Student: Here is the starting design, a nanobody against an MmcQ/YjbR family DNA-binding protein from Amycolatopsis.

Target: MLEPAEVRRIAMALPEVTEAGEGTTPCFQVRRRTFAALVADGTRAHLHLKEADVRAAVEEDPAVFSGQIRQRRLLLEVDLATVDPELFRGLTERAWAWRAPRRLADAGGR

Nanobody: DVQLQESGGGLVQAGGSLRLSCAASGSFSSLASVGWWRQAPGKEREFVARIWSSGTIELADSVKGRFTISIDSAENTLALQMNRLKPEDTAVYYCFAEFFRRYWGQGTQVTVSS

Predicted complex (target, then binder):
Amino acid sequence: MLEPAEVRRIAMALPEVTEAGEGTTPCFQVRRRTFAALVADGTRAHLHLKEADVRAAVEEDPAVFSGQIRQRRLLLEVDLATVDPELFRGLTERAWAWRAPRRLADAGGR
Amino acid sequence: DVQLQESGGGLVQAGGSLRLSCAASGSFSSLASVGWWRQAPGKEREFVARIWSSGTIELADSVKGRFTISIDSAENTLALQMNRLKPEDTAVYYCFAEFFRRYWGQGTQVTVSS
């Protein structure tokens, strides 16, 4: 079980992350690019990952993960009630790394 | 599958330094996190250090200020620099890599004499 507050904590701990959006659907951005969002009143999350990562997650556990098309992009949708918290953190970290500018992602690795 | 091979362990006097290395058969960039755990005689395996794919570093409280973790992406190796070693740091140190599954190396012995 991941609570919305823990999702926010994970996302906001990453370099140069800002929170945007309204009410119960905040999104988390690095340099104005969204990498994560809370959806469905905080019961699910969307992660902006490479298509290969999305497909791998769905194949690994389709009860927890599903693909979602938004604005012609494949996103990972995550059931926060059932996801393993460390796996969710790992996926969120990868989402940030993919969306962040390469210079920032390299510096964060220091 | 990721295969991991540790090196650099050995015997050192308290106050000394050692540098552990971990070579991987696959790219670290395909993983969510990589790091080190250790197991002292008669104790459970414990977390030491981790680098997440974002570059975020976590260190156990017992090693903060003394250990540094890093990746050399050109050589695809993970390193653990251990300074100001104490007898309490004596353990088998395991490299790990994780995405949907966790992969472990065989371990390398570090012995710190008082």

Numbering runs sequentially along each chain, with no antibody scheme. How does it sit?

Tutor: All structures and binding outcomes here are computed predictions, not measurements. The nanobody lies mainly against target helices. In CDR1, the S29 and L31 backbones hydrogen-bond to target R94, and A32 rests on target G90. In CDR2, W52 covers target R89, G90 and E93, S53 and S54 hydrogen-bond to target R94 and E93 respectively, and R50 and E58 form salt bridges with target E86 and R89. In CDR3, F99 and F100 meet a patch around target L91, while R102 pairs with target E86 and E98 sits near that same negative charge.

Student: What does S29N+L31I+G55R+F100G do to the nanobody?

Tutor: Predicted binding is much weaker, and no reliable pose emerges. F100 lay against target A56, A57, E60, L87 and L91, a largely nonpolar surface that glycine cannot cover. That is a plausible cause, though the other swaps may contribute.

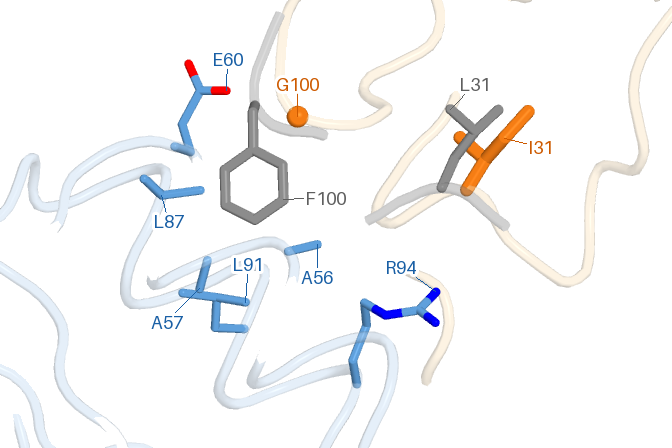
F100G and L31I overlaid on the earlier pose near target L87, L91 and R94, with old side chains gray, new ones orange and target residues blue. Dashes in these pictures mark polar contacts in a single prediction; the description keeps to bonds found in a majority of the models.

Student: And A32V+S53G+S54T?

Tutor: This step is predicted to impair binding, leaving the placement uncertain. Valine adds bulk where A32 met target G90, glycine removes the hydroxyl that could bond to the backbone of target R94, and threonine adds a branch beside target E93. Their effects cannot be separated.

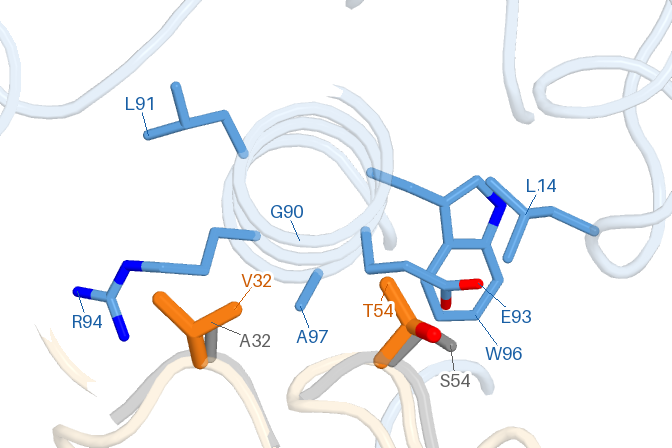
S54T and A32V overlaid on the earlier pose near target G90, E93 and W96.

Student: What about S29L+S54R+T56L?

Tutor: The modelled interface deteriorates sharply, with no dependable pose. Arginine might seem a natural partner for target E93, but it may be too long for the spot S54 occupied against target E93 and W96. The leucines could also matter, although T56 only grazed the target.

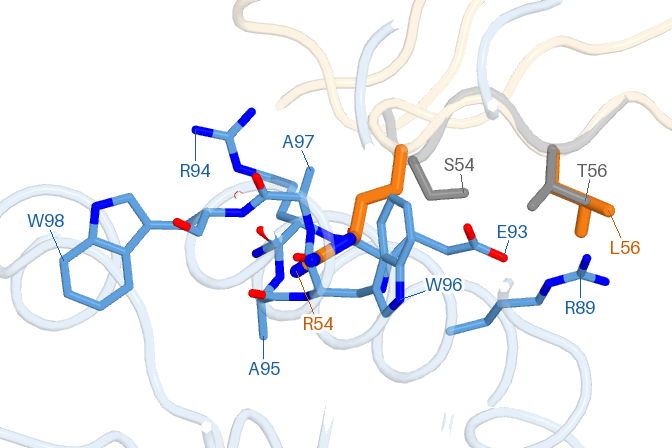
S54R and T56L overlaid on the earlier pose near target R89, E93 and W96.

Student: How does L31F+S54R+F100E fare?

Tutor: The predicted effect is strongly negative, and the complex is unresolved. Besides repeating arginine at binder position 54, this step replaces the F100 ring with an acid that would face target leucines and E60. Burying a charge near a like charge is usually costly.

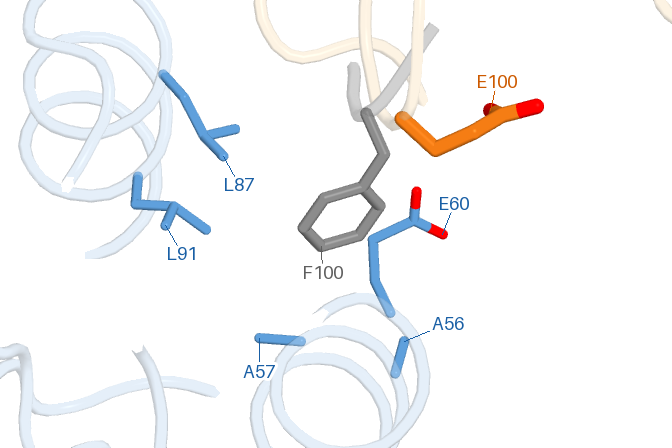
F100E overlaid on the earlier pose near target E60, L87 and L91.

Student: Next is R50N+S53H+F100L.

Tutor: That is predicted to be very damaging. Asparagine cannot keep the salt bridge from R50 to target E86, and histidine is much bulkier than the serine beside target R94. Leucine keeps binder position 100 hydrophobic, but without a trustworthy pose or a lone swap, its fit is unknown.

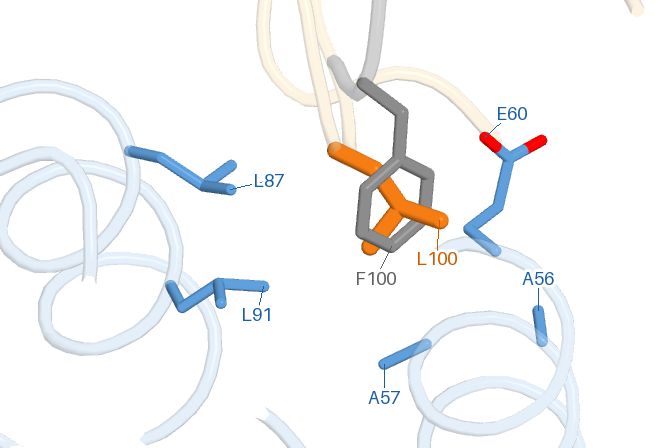
F100L with target A57, E60, L87 and L91.

Student: What happens with S54G+G55D+F99L?

Tutor: Predicted binding is weaker, with no settled placement. Glycine gives up the S54 hydrogen bond to target E93, aspartate restricts a backbone position near the target's tail, and leucine replaces the ring that met target D53, L91 and R94. Any of these could matter.

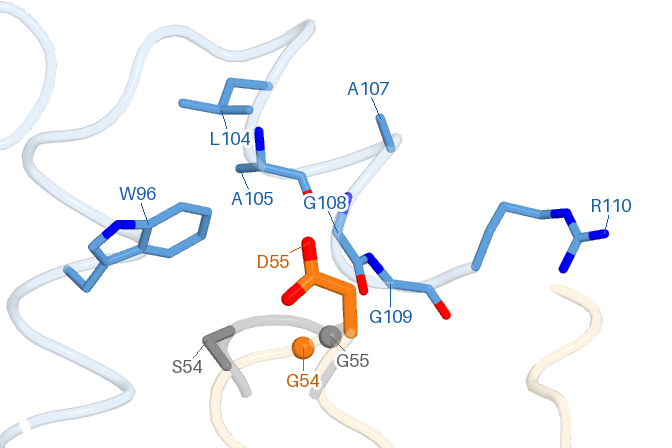
S54G and G55D overlaid on the earlier pose near target W96, G108 and R110.

Student: And F99R alone?

Tutor: It is predicted to impair binding. Arginine could in principle pair with target D53, but it would also bring a positive charge toward target L91 and R94. The pose is unreliable, so I can only infer that the uncharged ring suits this mixed surface better.

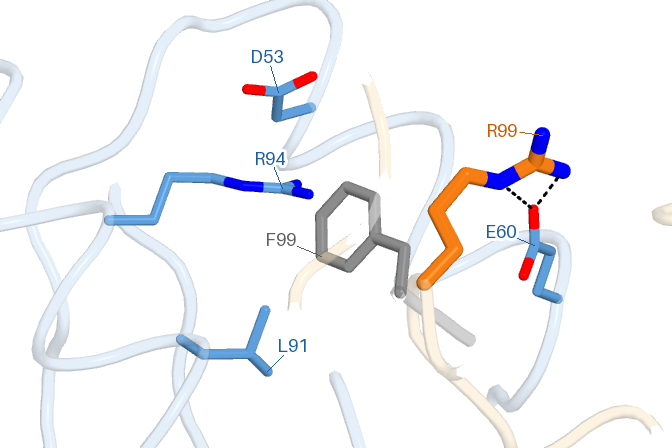
F99R with target D53, L91 and R94.

Student: What about L31F+S54G+G55S?

Tutor: The predicted effect is negative, and the nanobody finds no convincing position. Removing the S54 side chain again sacrifices contact with target E93 and W96. L31 bonded to target R94 through its backbone, which phenylalanine could also do, so its role is unclear.

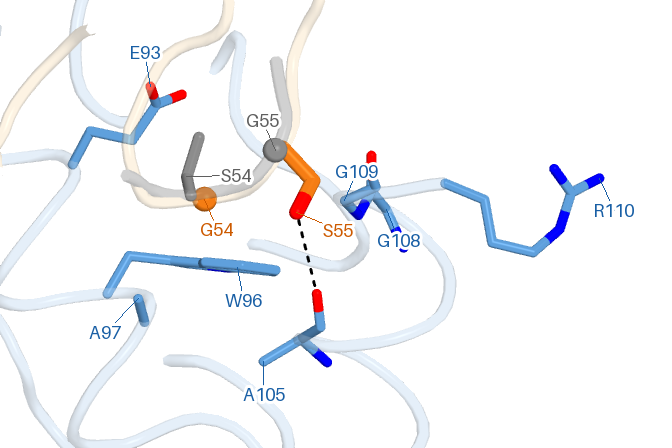
S54G and G55S with target E93, W96 and G108.

Student: What does S54T do by itself?

Tutor: Predicted binding is far weaker, with no credible pose. Threonine keeps a hydroxyl, so this is surprising. Its extra methyl may disturb the hydrogen bond to target E93 in this version of the loop, but no new contacts are available to confirm that.

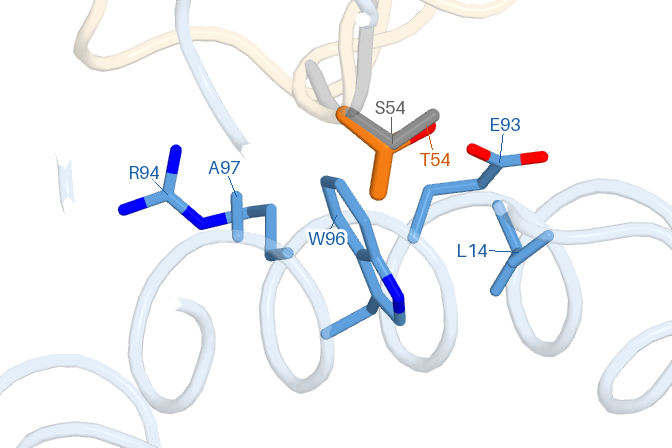
S54T overlaid on the earlier pose near target E93 and W96.

Student: Then A32N+W52R+S53I+S54T?

Tutor: The modelled interface improves greatly, and this becomes the best design so far. N32 keeps the contact with target G90 and adds a hydrogen bond to target R94. R52 still lies against target R89, despite their like charges, and forms salt bridges with target E86 and E93, which tryptophan could not. I53 trades a hydrogen bond for packing on target E93, R94 and A97.

T54 touches target E93 and W96 without serine's hydrogen bond. Perhaps it is acceptable now because R52 engages E93 instead. No swap earns the credit individually, but a substitution that is damaging alone can evidently belong to a favorable combination.

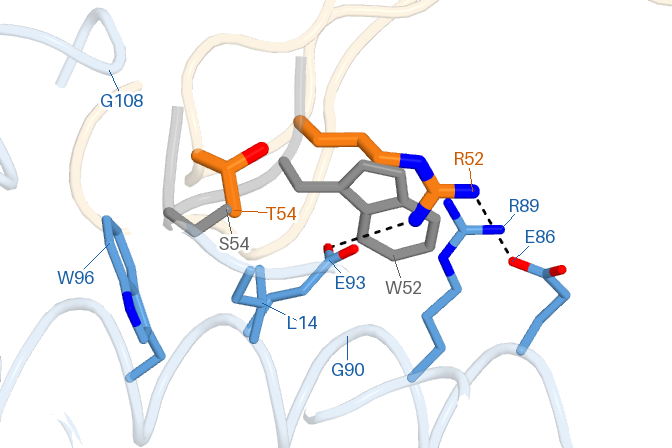
S54T and W52R with target E86, R89, E93 and W96.

Student: On that design, what does S30T do?

Tutor: It is predicted to be tolerated, with no real gain, so serine stays. Both residues hydrogen-bond to target R94 through their backbone, which probably makes the added methyl unimportant.

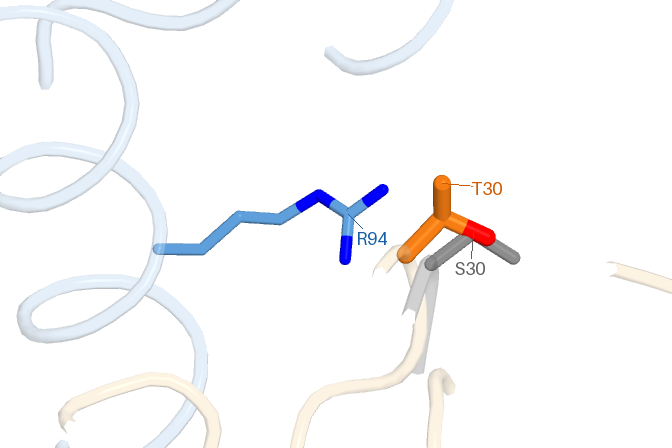
S30T with target R94.

Student: And F100I?

Tutor: Predicted binding is stronger, so this is now the best design so far. Isoleucine keeps the contacts with target A57, E60 and L91 and gives up target D53 and A56, which the neighboring F99 takes over. The smaller hydrophobic side chain seems to let the two residues share the patch better.

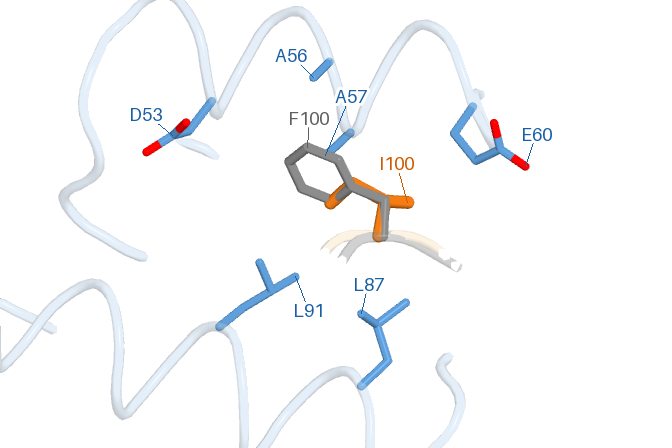
F100I with target D53, A56, A57, E60 and L91.

Student: What about S29F+N32L+I53S+E98R?

Tutor: The modelled interface deteriorates badly. L32 packs against target G90, L91 and R94 but loses asparagine's hydrogen bond to R94. S53 loses isoleucine's packing, and F29 hardly reaches the target. Meanwhile, R98 gains a salt bridge to target D84 and contact with target L87. The losses around R94 may outweigh those gains.

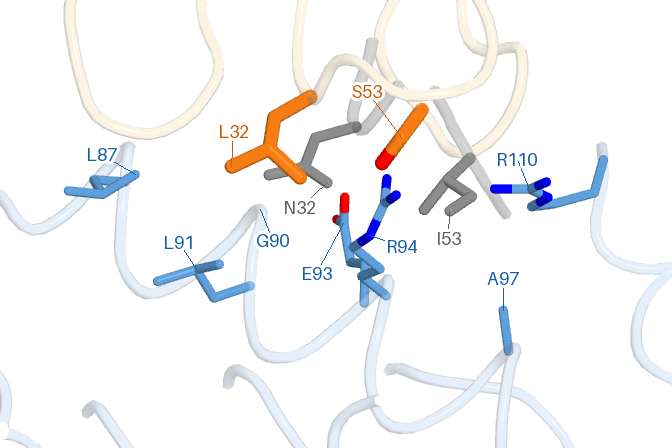
N32L and I53S with target G90, E93, R94 and A97.

Student: How about I53T alone?

Tutor: It is predicted to be highly damaging. Threonine still touches target E93 and R94 but no longer packs on A97. Binder L31 gains a backbone bond to target R94, while the hydrogen bonds from binder N32 to target R94 and binder G55 to target G108 disappear. Isoleucine's larger nonpolar side chain apparently helps seat both loops.

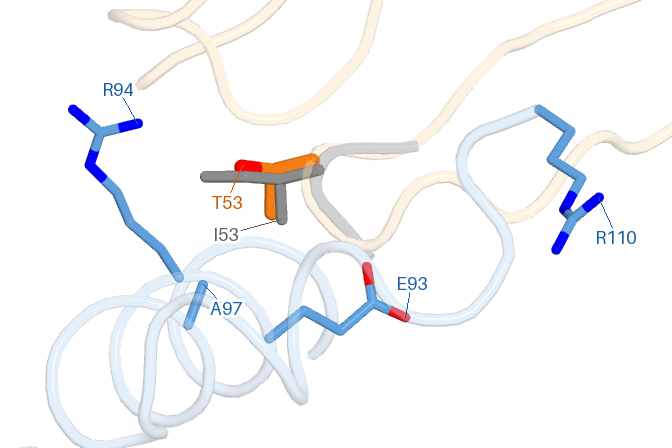
I53T with target E93, R94 and A97.

Student: What does S30T do now that I100 is present?

Tutor: Predicted binding is again essentially unchanged, and the swap is not kept. The backbone bond to target R94 persists with either side chain.

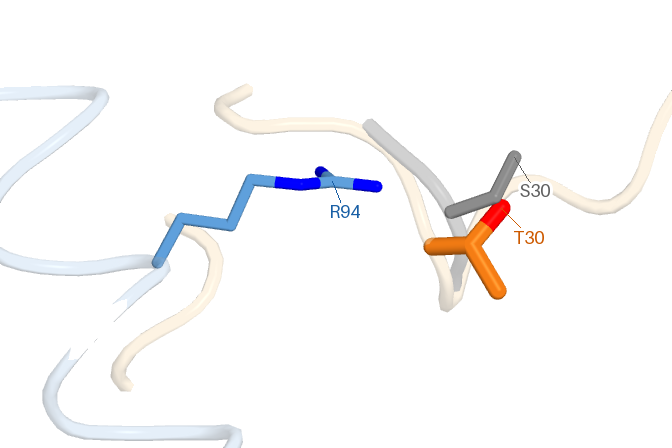
S30T with target R94.

Student: And I53T+T54D+G55R+T56S?

Tutor: The predicted effect is strongly negative, with no well-defined pose. I53T is already costly alone. In addition, aspartate would put a negative charge beside target E93, and arginine replaces the glycine whose backbone bonded to target G108.

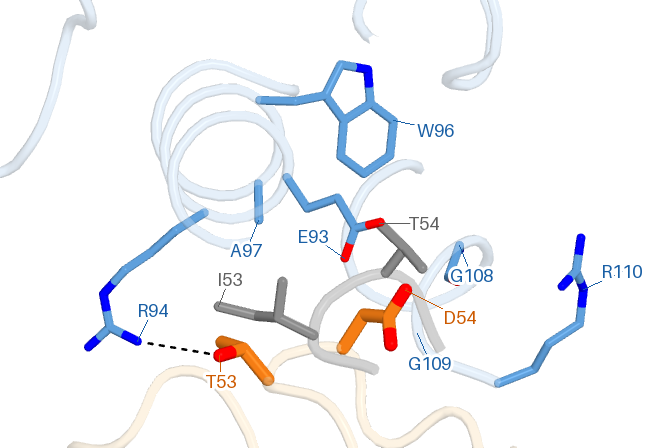
T54D and I53T with target E93, R94, W96 and A97.

Student: What happens with R50Y+R52Y+I53E+T54V?

Tutor: Predicted binding is much weaker, and the placement cannot be trusted. The tyrosines remove positive charge near target E86 and E93, including the salt bridge from R52 to E93. Glutamate puts an acid where I53 packed beside target E93, and valine removes the T54 hydroxyl. A charge mismatch is a reasonable inference.

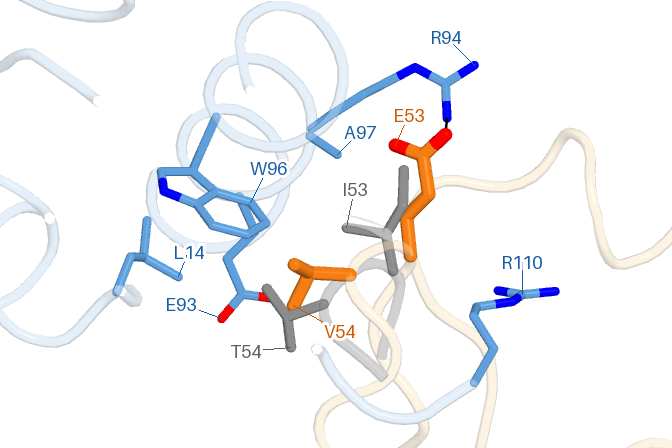
I53E and T54V with target E93, R94, W96 and A97.

Student: And S30D+L31F+E98R?

Tutor: This step is predicted to be advantageous, and all three swaps are kept. D30 retains the backbone bond to target R94. F31 loses leucine's backbone bond to target R110 and only brushes R94. Where E98 had no lasting contact, R98 pairs with target D84 and lies against L87. Binder R102 also pairs with D84, while binder F99 and I100 gain contact with target L91 and L87 respectively.

The charge reversal is an appealing explanation, but it is never tested alone, and both E98R and L31F also appear in steps predicted to impair binding.

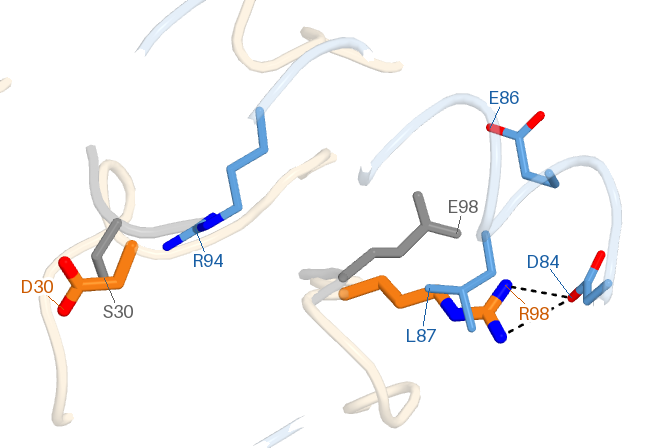
E98R and S30D with target D84, E86, L87 and R94.

Student: Which design is best overall?

Tutor: The one from that step, with S30D+L31F+A32N+W52R+S53I+S54T+E98R+F100I relative to the start. Its modelled interface is confident, and its predicted binding is far stronger.

Final design: DVQLQESGGGLVQAGGSLRLSCAASGSFSDFNSVGWWRQAPGKEREFVARIRITGTIELADSVKGRFTISIDSAENTLALQMNRLKPEDTAVYYCFARFIRRYWGQGTQVTVSS

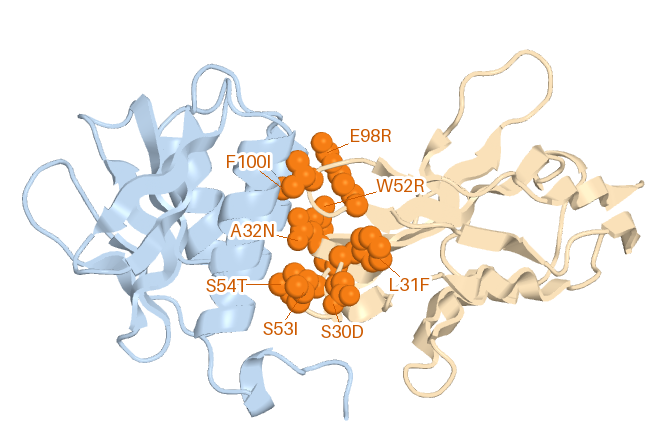
The whole final complex, with the target pale blue, the binder pale orange and side chains that differ from the start shown as orange spheres.

Student: So what does this target want from a binder?

Tutor: The predictions favor a hydrophobic core bordered by complementary charges. Binder F99 and I100 cover the patch formed by target A56, A57, L87 and L91, with a ring preferred to arginine at 99 and isoleucine preferred to a ring at 100. Binder position 53 favors a sizable nonpolar side chain against target E93 and R94. Target R94 also takes hydrogen bonds from binder N32 and the backbone at position 30, where the side chain seems to matter little.

Around that core, the favored design offers arginines to the target's acids: R50 and R52 to E86, R52 to E93, R98 and R102 to D84, and R101 to E60. Binder E58 answers target R89.

The predictions argue against a small polar replacement for I53 and against arginine at 99. Less directly, they discourage acids facing target E60 or E93, stripping the side chain from binder position 100, and removing the CDR2 arginines. At binder position 54, they favor a small hydroxyl-bearing residue, with threonine acceptable only alongside changes to its neighbors.